# A two-helix minibinder on a Vagococcus recombinase

Let's begin with the surface the binder covers. It belongs to a recombinase family protein from Vagococcus allomyrinae, and it combines nonpolar helical faces with neighboring loops and scattered charges.

Here is the target, possibly one domain of the protein: MIGYSYYLSLTDKRKLEAAGCELIVSGKKELTEFESFKHFLAEYGHENIVLVSLESIGKKYTLLQLGTVITEIVERDISVQFIDLCLWDETEINHYYSVILALVERERAASRQRVIDGLDRVRKKGVQQGRPPVDQGIITSIRQCYEKERMSMRAIADKFNVSVGTVHKYSKEL

And here is the starting binder, 64 residues long: IDEFYELYKEARKNFIEQLDKFLDSIDDPNDDGDDEDYQDNLKDFLKFLKEYLDSLREIRRALA

Predicted complex (target, then binder):
């Protein structure tokens, strides 16, 4: 059995030794936490791997990076045991992975939509030949929408294709 | 059994609350993306997920 912890404390080392790890690997500090663990899986992925917990990978990884690692573990059928989950069977571990991966997929979908929305805004600005300077007529119209028509700042921003900050600036100027 | 069911209900409620907090923190495109808040929210989500699944495990063992 081969233990891993990016930050190897004395407490974690003793836990990994007590679990029967004959080799304990610490993180490669020249690499990010995520890249260090990917390198470890590339070298030791066919061994029986032991972690104390998912925090053994590090403290600065994202949900998407965690999802990448879990996907590799599942798809390569890598043997990973967690000391903090030592009473869980394989089905319970797979449920743990499945919930994390479902959240990862939700985040991937949201990220794809933000990219698509950003590209659509750039296309629309390109067709409009760029953003014109804010002139006094638009400023007057913003103030009228705010004061007389009682429109929300977001509704005004959408109407005149300006930021909410721009609307706030010209609605509150005294 | 009833004691395990009450523990399960509390653990599920706590997990759903932490899931909602985490989703709110990542869905705000105007959030400045404080790395410490993100890591704390992810850590809390993983903690409460573990507690929720452990409560399900206890019910299965009690019914077996």
């Amino acid at each position: 059995m081969i233990g891993y912890s990016y930050y190897l404390s004395l407490t974690d080392k003793r836990k990994l030794e007590a679990a029967g790890c004959e080799l304990i690997v610490s993180g490669k500090k020249e690499l990010t936490e995520f890249e260090s663990f990917k390198h470890f899986l590339a070298e030791y992925g066919h061994e029986n791997i032991v972690l104390v917990s998912l925090e053994s990978i590090g403290k600065k990884y994202t949900l998407l990076q965690l999802g990448t690692v879990i996907t590799e573990i599942v798809e390569r059928d890598i043997s990973v045991q967690f000391i903090d989950l030592c009473l869980w069977d394989e089905t319970e571990i797979n449920h743990y992975y499945s919930v994390i991966l479902a959240l990862v997929e939700r985040e991937r979908a949201a990220s794809r939509q933000r990219v698509i929305d950003g590209l659509d805004r750039v296309r629309k600005k390109g067709v409009q030949q760029g953003r014109p300077p804010v002139d006094q007529g638009i400023i007057t119209s913003i103030r009228q929408c705010y004061e007389k028509e009682r429109m929300s700042m977001r509704a005004i921003a959408d109407k005149f294709n300006v930021s909410v900050g721009t609307v706030h600036k010209y609605s509150k100027e005294l | 059994i009833d004691e395990f069911y009450e523990l399960y209900k509390e653990a599920r409620k706590n997990f759903i609350e932490q899931l909602d907090k985490f989703l709110d923190s990542i869905d705000d495109p105007n959030d400045d993306g404080d790395d410490e808040d993100y890591q704390d929210n992810l850590k809390d989500f993983l903690k409460f997920l573990k507690e929720y699944l452990d409560s399900l495990r206890e019910i299965r063992r009690a019914l077996a």

The binder's first helix lies by the target's Leu103 and Arg106. A loop leads into its second helix, which runs from the target's Tyr61 past Ile100 and Tyr96 to Trp88 and Glu92. Every substitution we discuss is in the binder. Nothing here comes from a binding measurement; structures and effects alike are predictions.

## 1. Tyr38Arg + Leu46Trp + Leu49Ile

We evaluate Tyr38Arg + Leu46Trp + Leu49Ile for binding, and the predicted call is unfavorable. In the starting design, Tyr38 hydrogen-bonds to the backbone of target Leu63, while the two leucines cover the target's Leu66, Tyr96, Val99 and Ile100. The variant cannot be placed reliably, so we have no new contacts to explain the result. We keep the starting design.

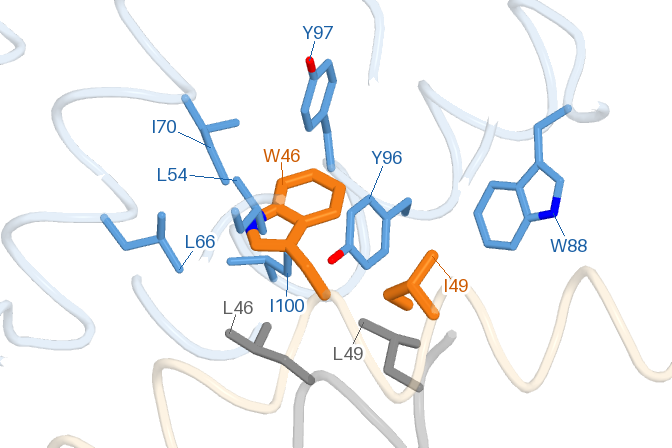
Leu46Trp and Leu49Ile, laid onto the earlier pose near target Leu66, Tyr96 and Ile100, with old side chains gray, new ones orange and target residues blue. Throughout, dashed lines are the polar contacts of just the one model drawn; the text goes by what most predictions agree on, which may be fewer bonds.

## 2. Leu53Val

If Leu53Val is introduced, the predicted verdict is improvement. This second-helix leucine rests against the target's Trp88 and Tyr96; valine keeps both and adds Glu92. Binder Arg60 gains a salt bridge to target Asp89, while binder Arg57 loses its bridge to Glu92. A shorter side chain may fit better between the rings. Val53 is carried forward.

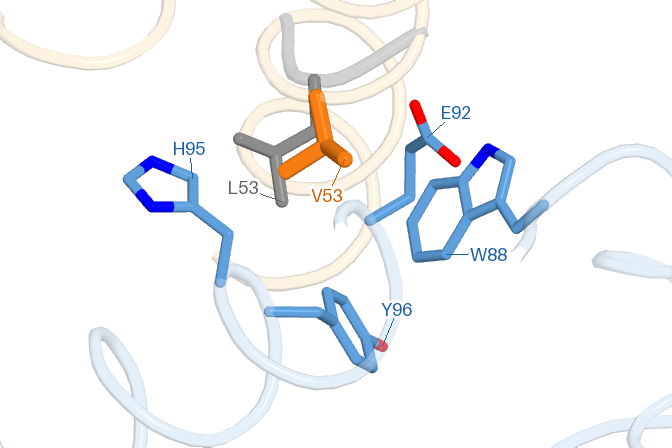
Leu53Val with target Trp88, Glu92, His95 and Tyr96.

## 3. Pro29Tyr + Asn30Gly + Gly33Pro

As for Pro29Tyr + Asn30Gly + Gly33Pro, the binder is predicted to bind far better. None of the original residues, in and just before the loop, holds a lasting contact. Now Pro33 lies against the target's Tyr61 and Thr62, and binder Ile26 reaches target Glu107. Proline may stiffen the loop while offering a nonpolar ring, though we cannot divide the credit. All three are carried forward.

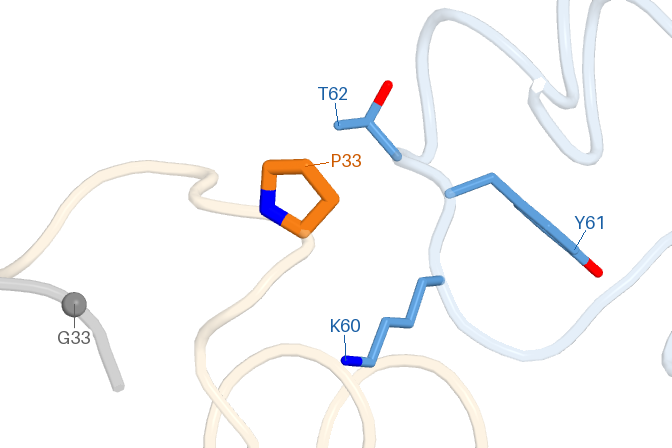
Gly33Pro with target Lys60, Tyr61 and Thr62, the old binder laid onto the new pose.

## 4. Asp20Glu + Ile26Val + Lys43Met

We annotate Asp20Glu + Ile26Val + Lys43Met as affinity-neutral in the prediction. Position 20 stays unengaged, and Val26 loosens the contact with target Glu107. Where Lys43 only grazes target Glu55, methionine lies along Glu55, Lys59 and Tyr61. Gains and losses may cancel. The best design so far stands.

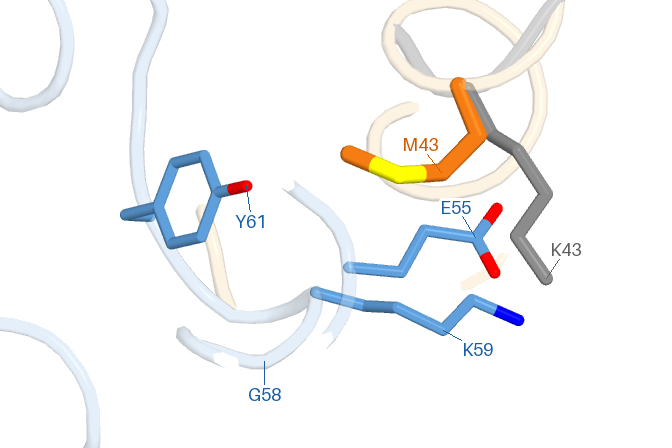
Lys43Met with target Glu55, Lys59 and Tyr61, the old binder laid onto the new pose.

## 5. Phe22His

For Phe22His, the computed call on binding is strongly unfavorable. From the first helix, Phe22 reaches the target's Leu63 and Leu103. Histidine merely brushes Leu63 and Glu107. A smaller, more polar ring is probably a poor partner for those leucines, and we keep phenylalanine.

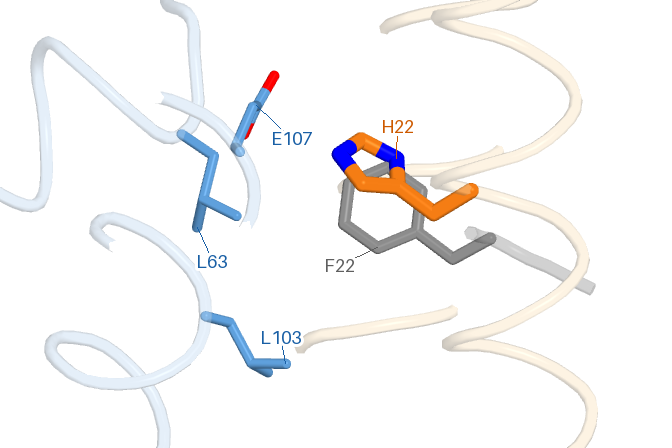
Phe22His with target Leu63, Leu103 and Glu107.

## 6. Asp34Ser

With Asp34Ser, the expected verdict for binding is no change. This loop aspartate only skims target Lys60, and serine has no regular partner, so there seems little to lose. We stay with Asp34.

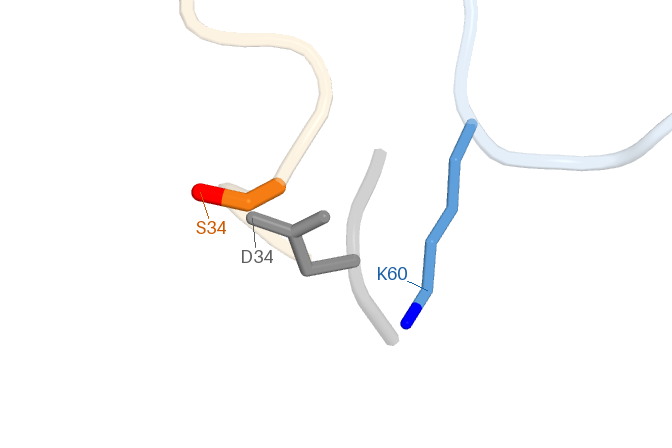
Asp34Ser with target Lys60.

## 7. Asp54Glu

With Asp54Glu, the binder ends up with worse predicted binding. Asp54, on the second helix, both hydrogen-bonds to target Trp88 and nestles against it. Glutamate keeps the bond but loses the close fit, and the binder moves. The extra methylene may upset the spacing, which new salt bridges to target Lys60 and Asp84 do not make up for. Aspartate stays.

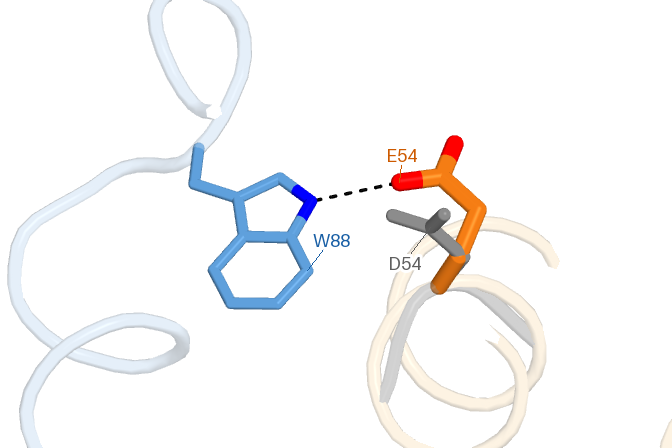
Asp54Glu with target Trp88, the old binder laid onto the new pose.

## 8. Asp31Leu

The predicted annotation for Asp31Leu is affinity-reducing. In the loop, Asp31 lightly touches the target's Thr62 and Leu64, while leucine finds no consistent partner. Such faint contacts hardly explain the loss; perhaps aspartate helps shape the loop. We keep it.

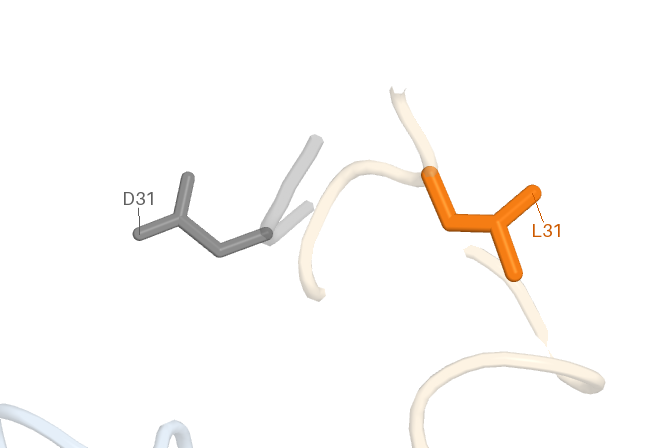
Asp31Leu, the old binder laid onto the new pose, with no target residue near enough to draw.

## 9. Ile16Gln + Ile26Val + Asp54Glu

We evaluate Ile16Gln + Ile26Val + Asp54Glu, and the predicted call is strongly unfavorable. Val26 again eases off target Glu107, and Glu54 again keeps only its hydrogen bond to target Trp88. Position 16 is out of contact either way, though glutamine might disturb the binder's own core. Only Asp54Glu has been shown to cost something alone. We adopt none.

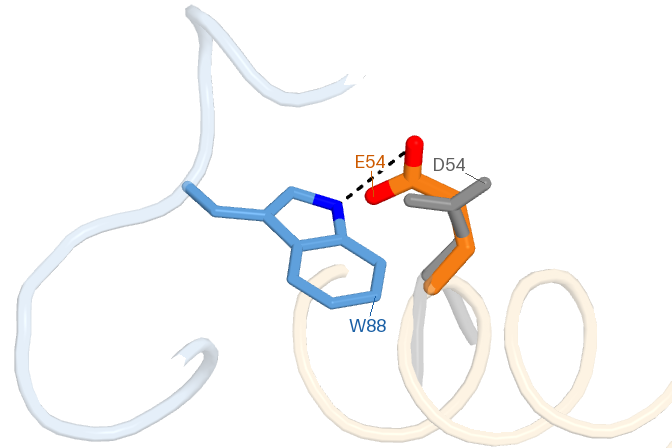
Asp54Glu with target Trp88.

## 10. Ile26Met + Asn41Thr + Leu49Val

If we introduce Ile26Met + Asn41Thr + Leu49Val, the modelled verdict is severe impairment of binding. Met26 holds target Glu107 more loosely than isoleucine, and the previously unengaged position 41 just grazes target His168. Val49 keeps the target's Tyr96 and Val99 but loses Ile100. The binder repositions, taking its Phe22 off target Leu103. Thinner nonpolar coverage may be the cause, and we set the variant aside.

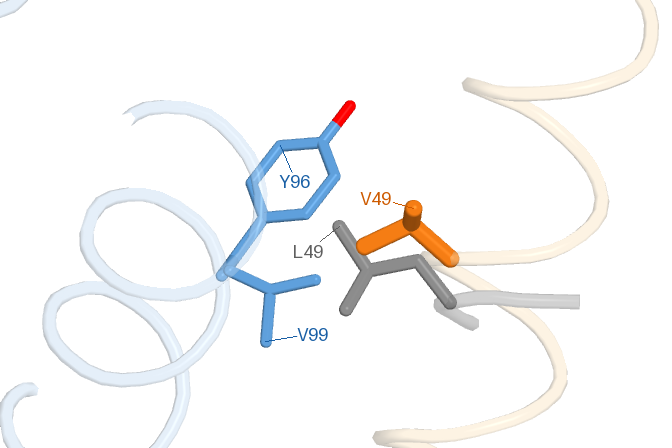
Leu49Val with target Tyr96 and Val99, the old binder laid onto the new pose.

## 11. Ile26Asp + Tyr38Phe + Phe45Trp

As for Ile26Asp + Tyr38Phe + Phe45Trp, we expect the binder to bind worse. Asp26 leaves target Glu107, plausibly through charge repulsion. Phe38 lacks the hydroxyl for the backbone bond to target Leu63. Trp45 extends from the target's Leu103 to Val99 and Ile100, but the binder moves, and its Leu19 and Leu23 lose Leu103. A larger ring may crowd out its neighbors. Nothing is carried forward.

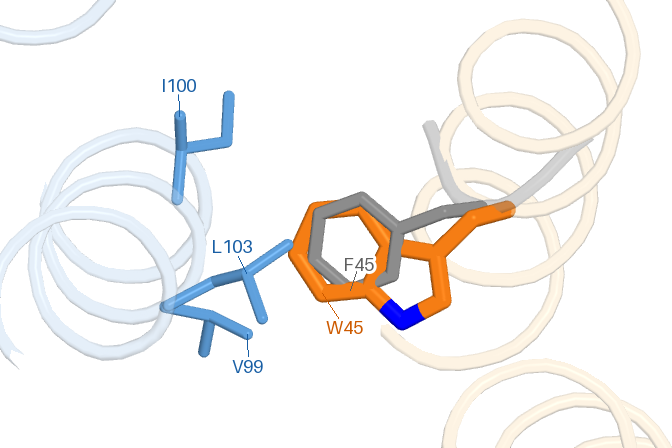
Phe45Trp with target Val99, Ile100 and Leu103, the old binder laid onto the new pose.

## 12. Leu49Ser

Our predicted annotation for Leu49Ser is affinity-enhancing. Leucine covers the target's Tyr96, Val99 and Ile100, and serine keeps only Tyr96, so the local contacts don't explain the gain. Elsewhere, binder Pro33 and Asp34 engage target Lys60, and binder Leu42 meets target Leu63. Perhaps a small side chain lets the rest settle more comfortably. Ser49 is carried forward.

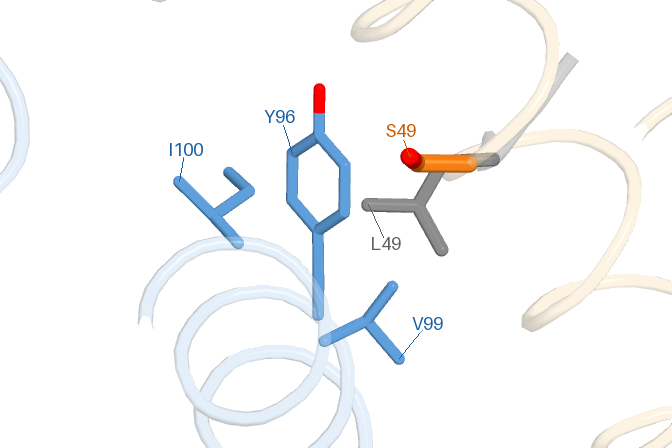
Leu49Ser with target Tyr96, Val99 and Ile100.

## 13. Ser49Val + Asp54Asn + Arg61Lys

For Ser49Val + Asp54Asn + Arg61Lys, the computed call on binding is strongly unfavorable. Val49 adds target Val99, while Asn54 keeps only the hydrogen bond to target Trp88. Arg61, late in the second helix, forms salt bridges with the target's Asp89 and Glu92; lysine holds neither, despite its charge. Binder Phe22 and Leu23 also leave target Leu103. Any of these losses could matter, and the best design so far stands.

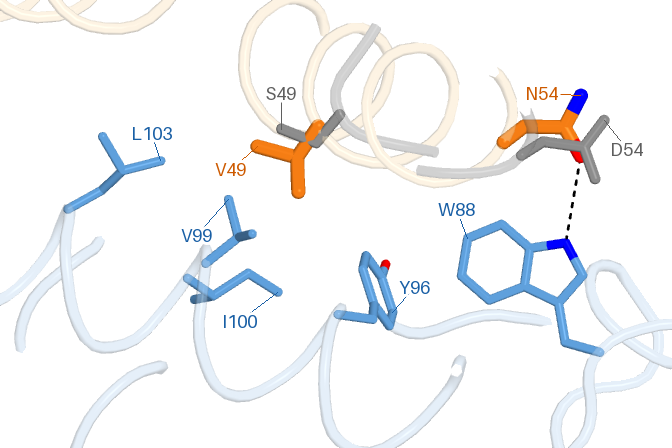
Ser49Val and Asp54Asn with target Trp88, Tyr96 and Val99.

## 14. Phe45Met + Arg57Thr + Arg61Lys

If Phe45Met + Arg57Thr + Arg61Lys is introduced, the predicted verdict is severe impairment. Phe45 spans the target's Leu63, Ile100 and Leu103, whereas methionine reaches only Leu103. Arg57 lies along target Trp88, bonds to the Leu87 backbone and pairs with Glu92; threonine simply rests on Glu92. Lys61 forms no salt bridge, and the binder is displaced. Nonpolar and charged anchors appear to weaken together, so we keep none of this.

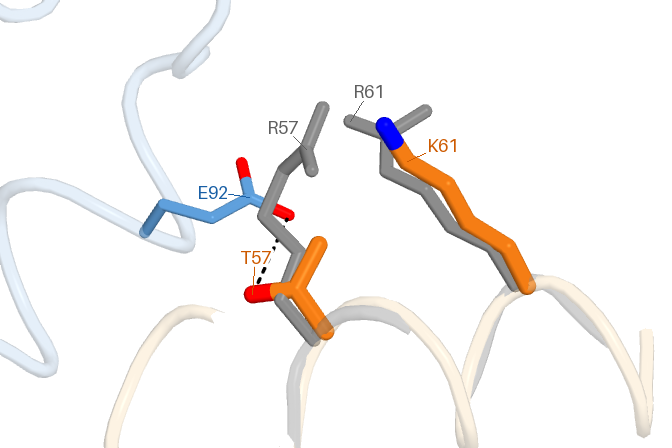
Arg57Thr and Arg61Lys with target Glu92, the old binder laid onto the new pose.

## 15. Asp31Phe + Leu56Val + Arg61Asn

With Asp31Phe + Leu56Val + Arg61Asn, the binder ends up binding far worse in the model. Phe31 trades faint contacts with the target's Thr62 and Leu64 for one with Glu107, and position 56 grazes target His95 either way. Asn61 loses the salt bridges, and binder Arg57 lets go of the target's Leu87 backbone. That loosened end is a plausible cause, though not an isolated one. The variant is dropped.

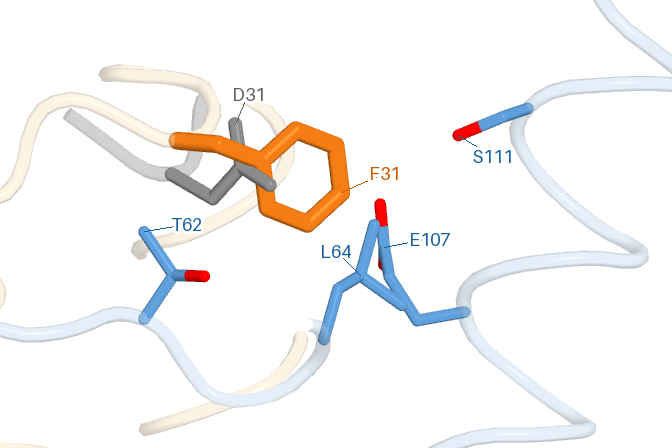
Asp31Phe with target Thr62, Leu64 and Glu107, the old binder laid onto the new pose.

## 16. Leu19Ala + Asp37Tyr + Lys43Met

We annotate Leu19Ala + Asp37Tyr + Lys43Met as predicted to enhance affinity. Ala19 still meets target Leu103, and position 37 stays out of contact. Met43 keeps target Glu55 and adds Lys59, perhaps helped by shedding its positive charge. The binder resettles, its Asp20 and Asp27 pairing with target Arg106 and Arg114. Met43 also appeared in a neutral variant, so we cannot single it out. All three are carried forward.

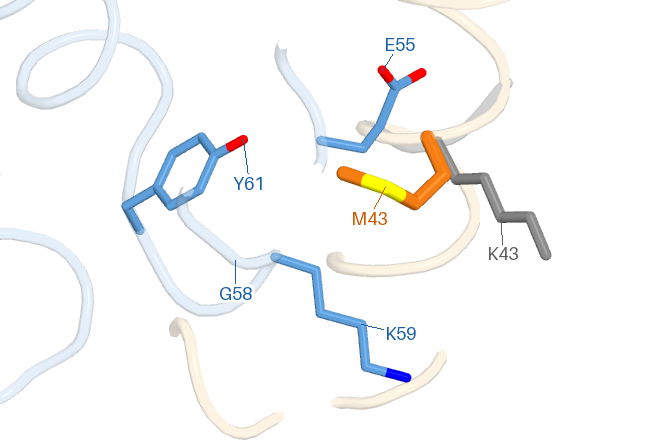
Lys43Met with target Glu55, Lys59 and Tyr61, the old binder laid onto the new pose.

## 17. Ile26Val + Asp31Ser + Ser49Val

We evaluate Ile26Val + Asp31Ser + Ser49Val, and the predicted call is strongly unfavorable. Val26 gives up firm contact with the target's Leu63 and Glu107. Ser31 removes a negative charge near Glu107 but slackens on target Thr62. Val49 again adds target Val99, yet the binder moves, and its Tyr38 and Phe45 lose target Tyr61 and Ile100, respectively. Valine at 49 keeps accompanying large losses, though never alone. We retain the best design so far.

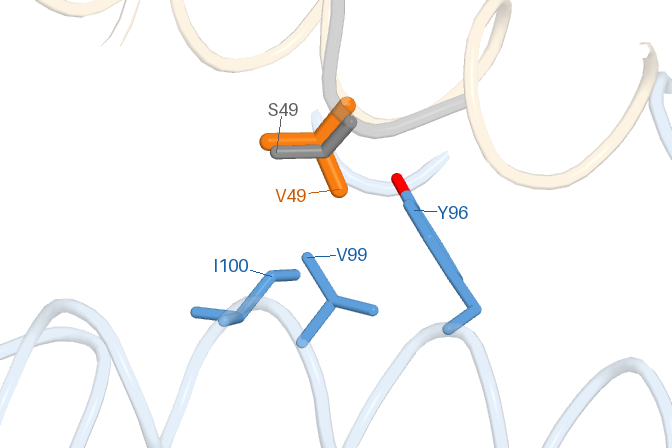
Ser49Val with target Tyr96, Val99 and Ile100, the old binder laid onto the new pose.

## 18. Arg12Leu + Phe22His + Asp31Ser

If we introduce Arg12Leu + Phe22His + Asp31Ser, the expected verdict for binding is severe impairment. Position 12 has no lasting target contact before or after. His22 swaps target Leu63 for Leu103, and both His22 and Ser31 hydrogen-bond to target Glu107. But Ser31 leaves target Thr62, and binder Tyr38 loses target Tyr61. Given its earlier result alone, histidine is a likely contributor. None is kept.

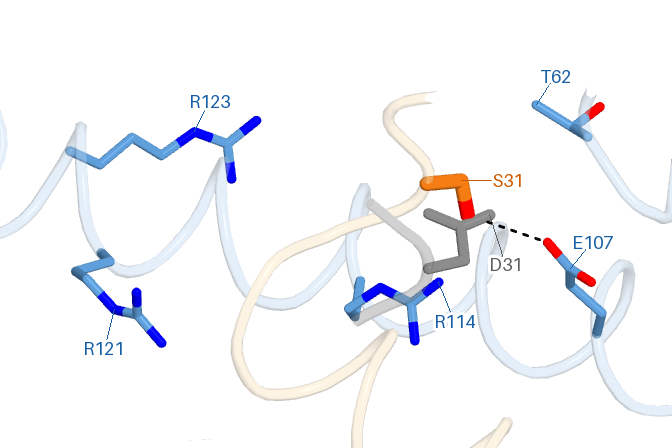
Asp31Ser with target Thr62, Glu107 and Arg114.

## What this target wants

The overall best is variant 16, carrying Leu19Ala + Pro29Tyr + Asn30Gly + Gly33Pro + Asp37Tyr + Lys43Met + Leu49Ser + Leu53Val. It is predicted to bind far better than the start, with a confidently modelled interface.

Here is its sequence: IDEFYELYKEARKNFIEQADKFLDSIDDYGDDPDDEYYQDNLMDFLKFSKEYVDSLREIRRALA

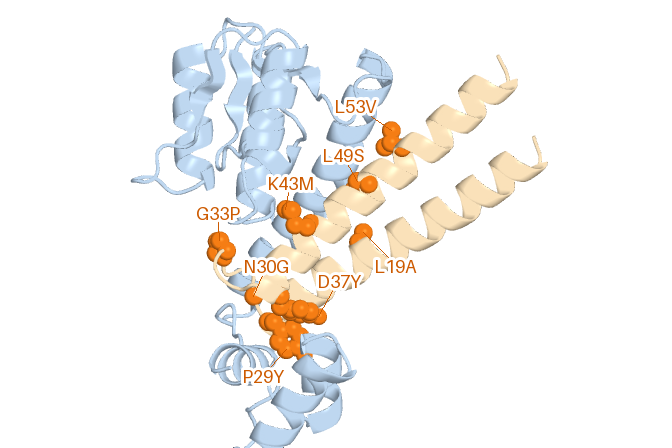
The final complex, target pale blue and binder pale orange, with side chains that differ from the start as orange spheres.

In the center, the predictions favor nonpolar coverage of the target's Leu63, Ile100 and Leu103, supplied by binder Phe22, Leu23, Ile26, Phe45 and Leu46. Beside target Tyr96 they favor smaller side chains, serine at binder position 49 and valine at 53, each supported by a single substitution.

Along the target's Lys59 to Thr62 loop, the favored binder offers Pro33, Met43 and Tyr38, whose hydroxyl can bond to the backbone; that support comes from combined changes. At target Trp88, the predictions favor the short Asp54, with binder Arg57 reaching on to Glu92. At the other edge, binder Asp20 and Asp27 complement the target's arginines.

The predictions advise against histidine at binder position 22, leucine at 31 and glutamate at 54. With less certainty, since these changes never came alone, they also disfavor valine at 49 and replacing Arg57 or Arg61, even though Arg61 is not among the final model's contacts.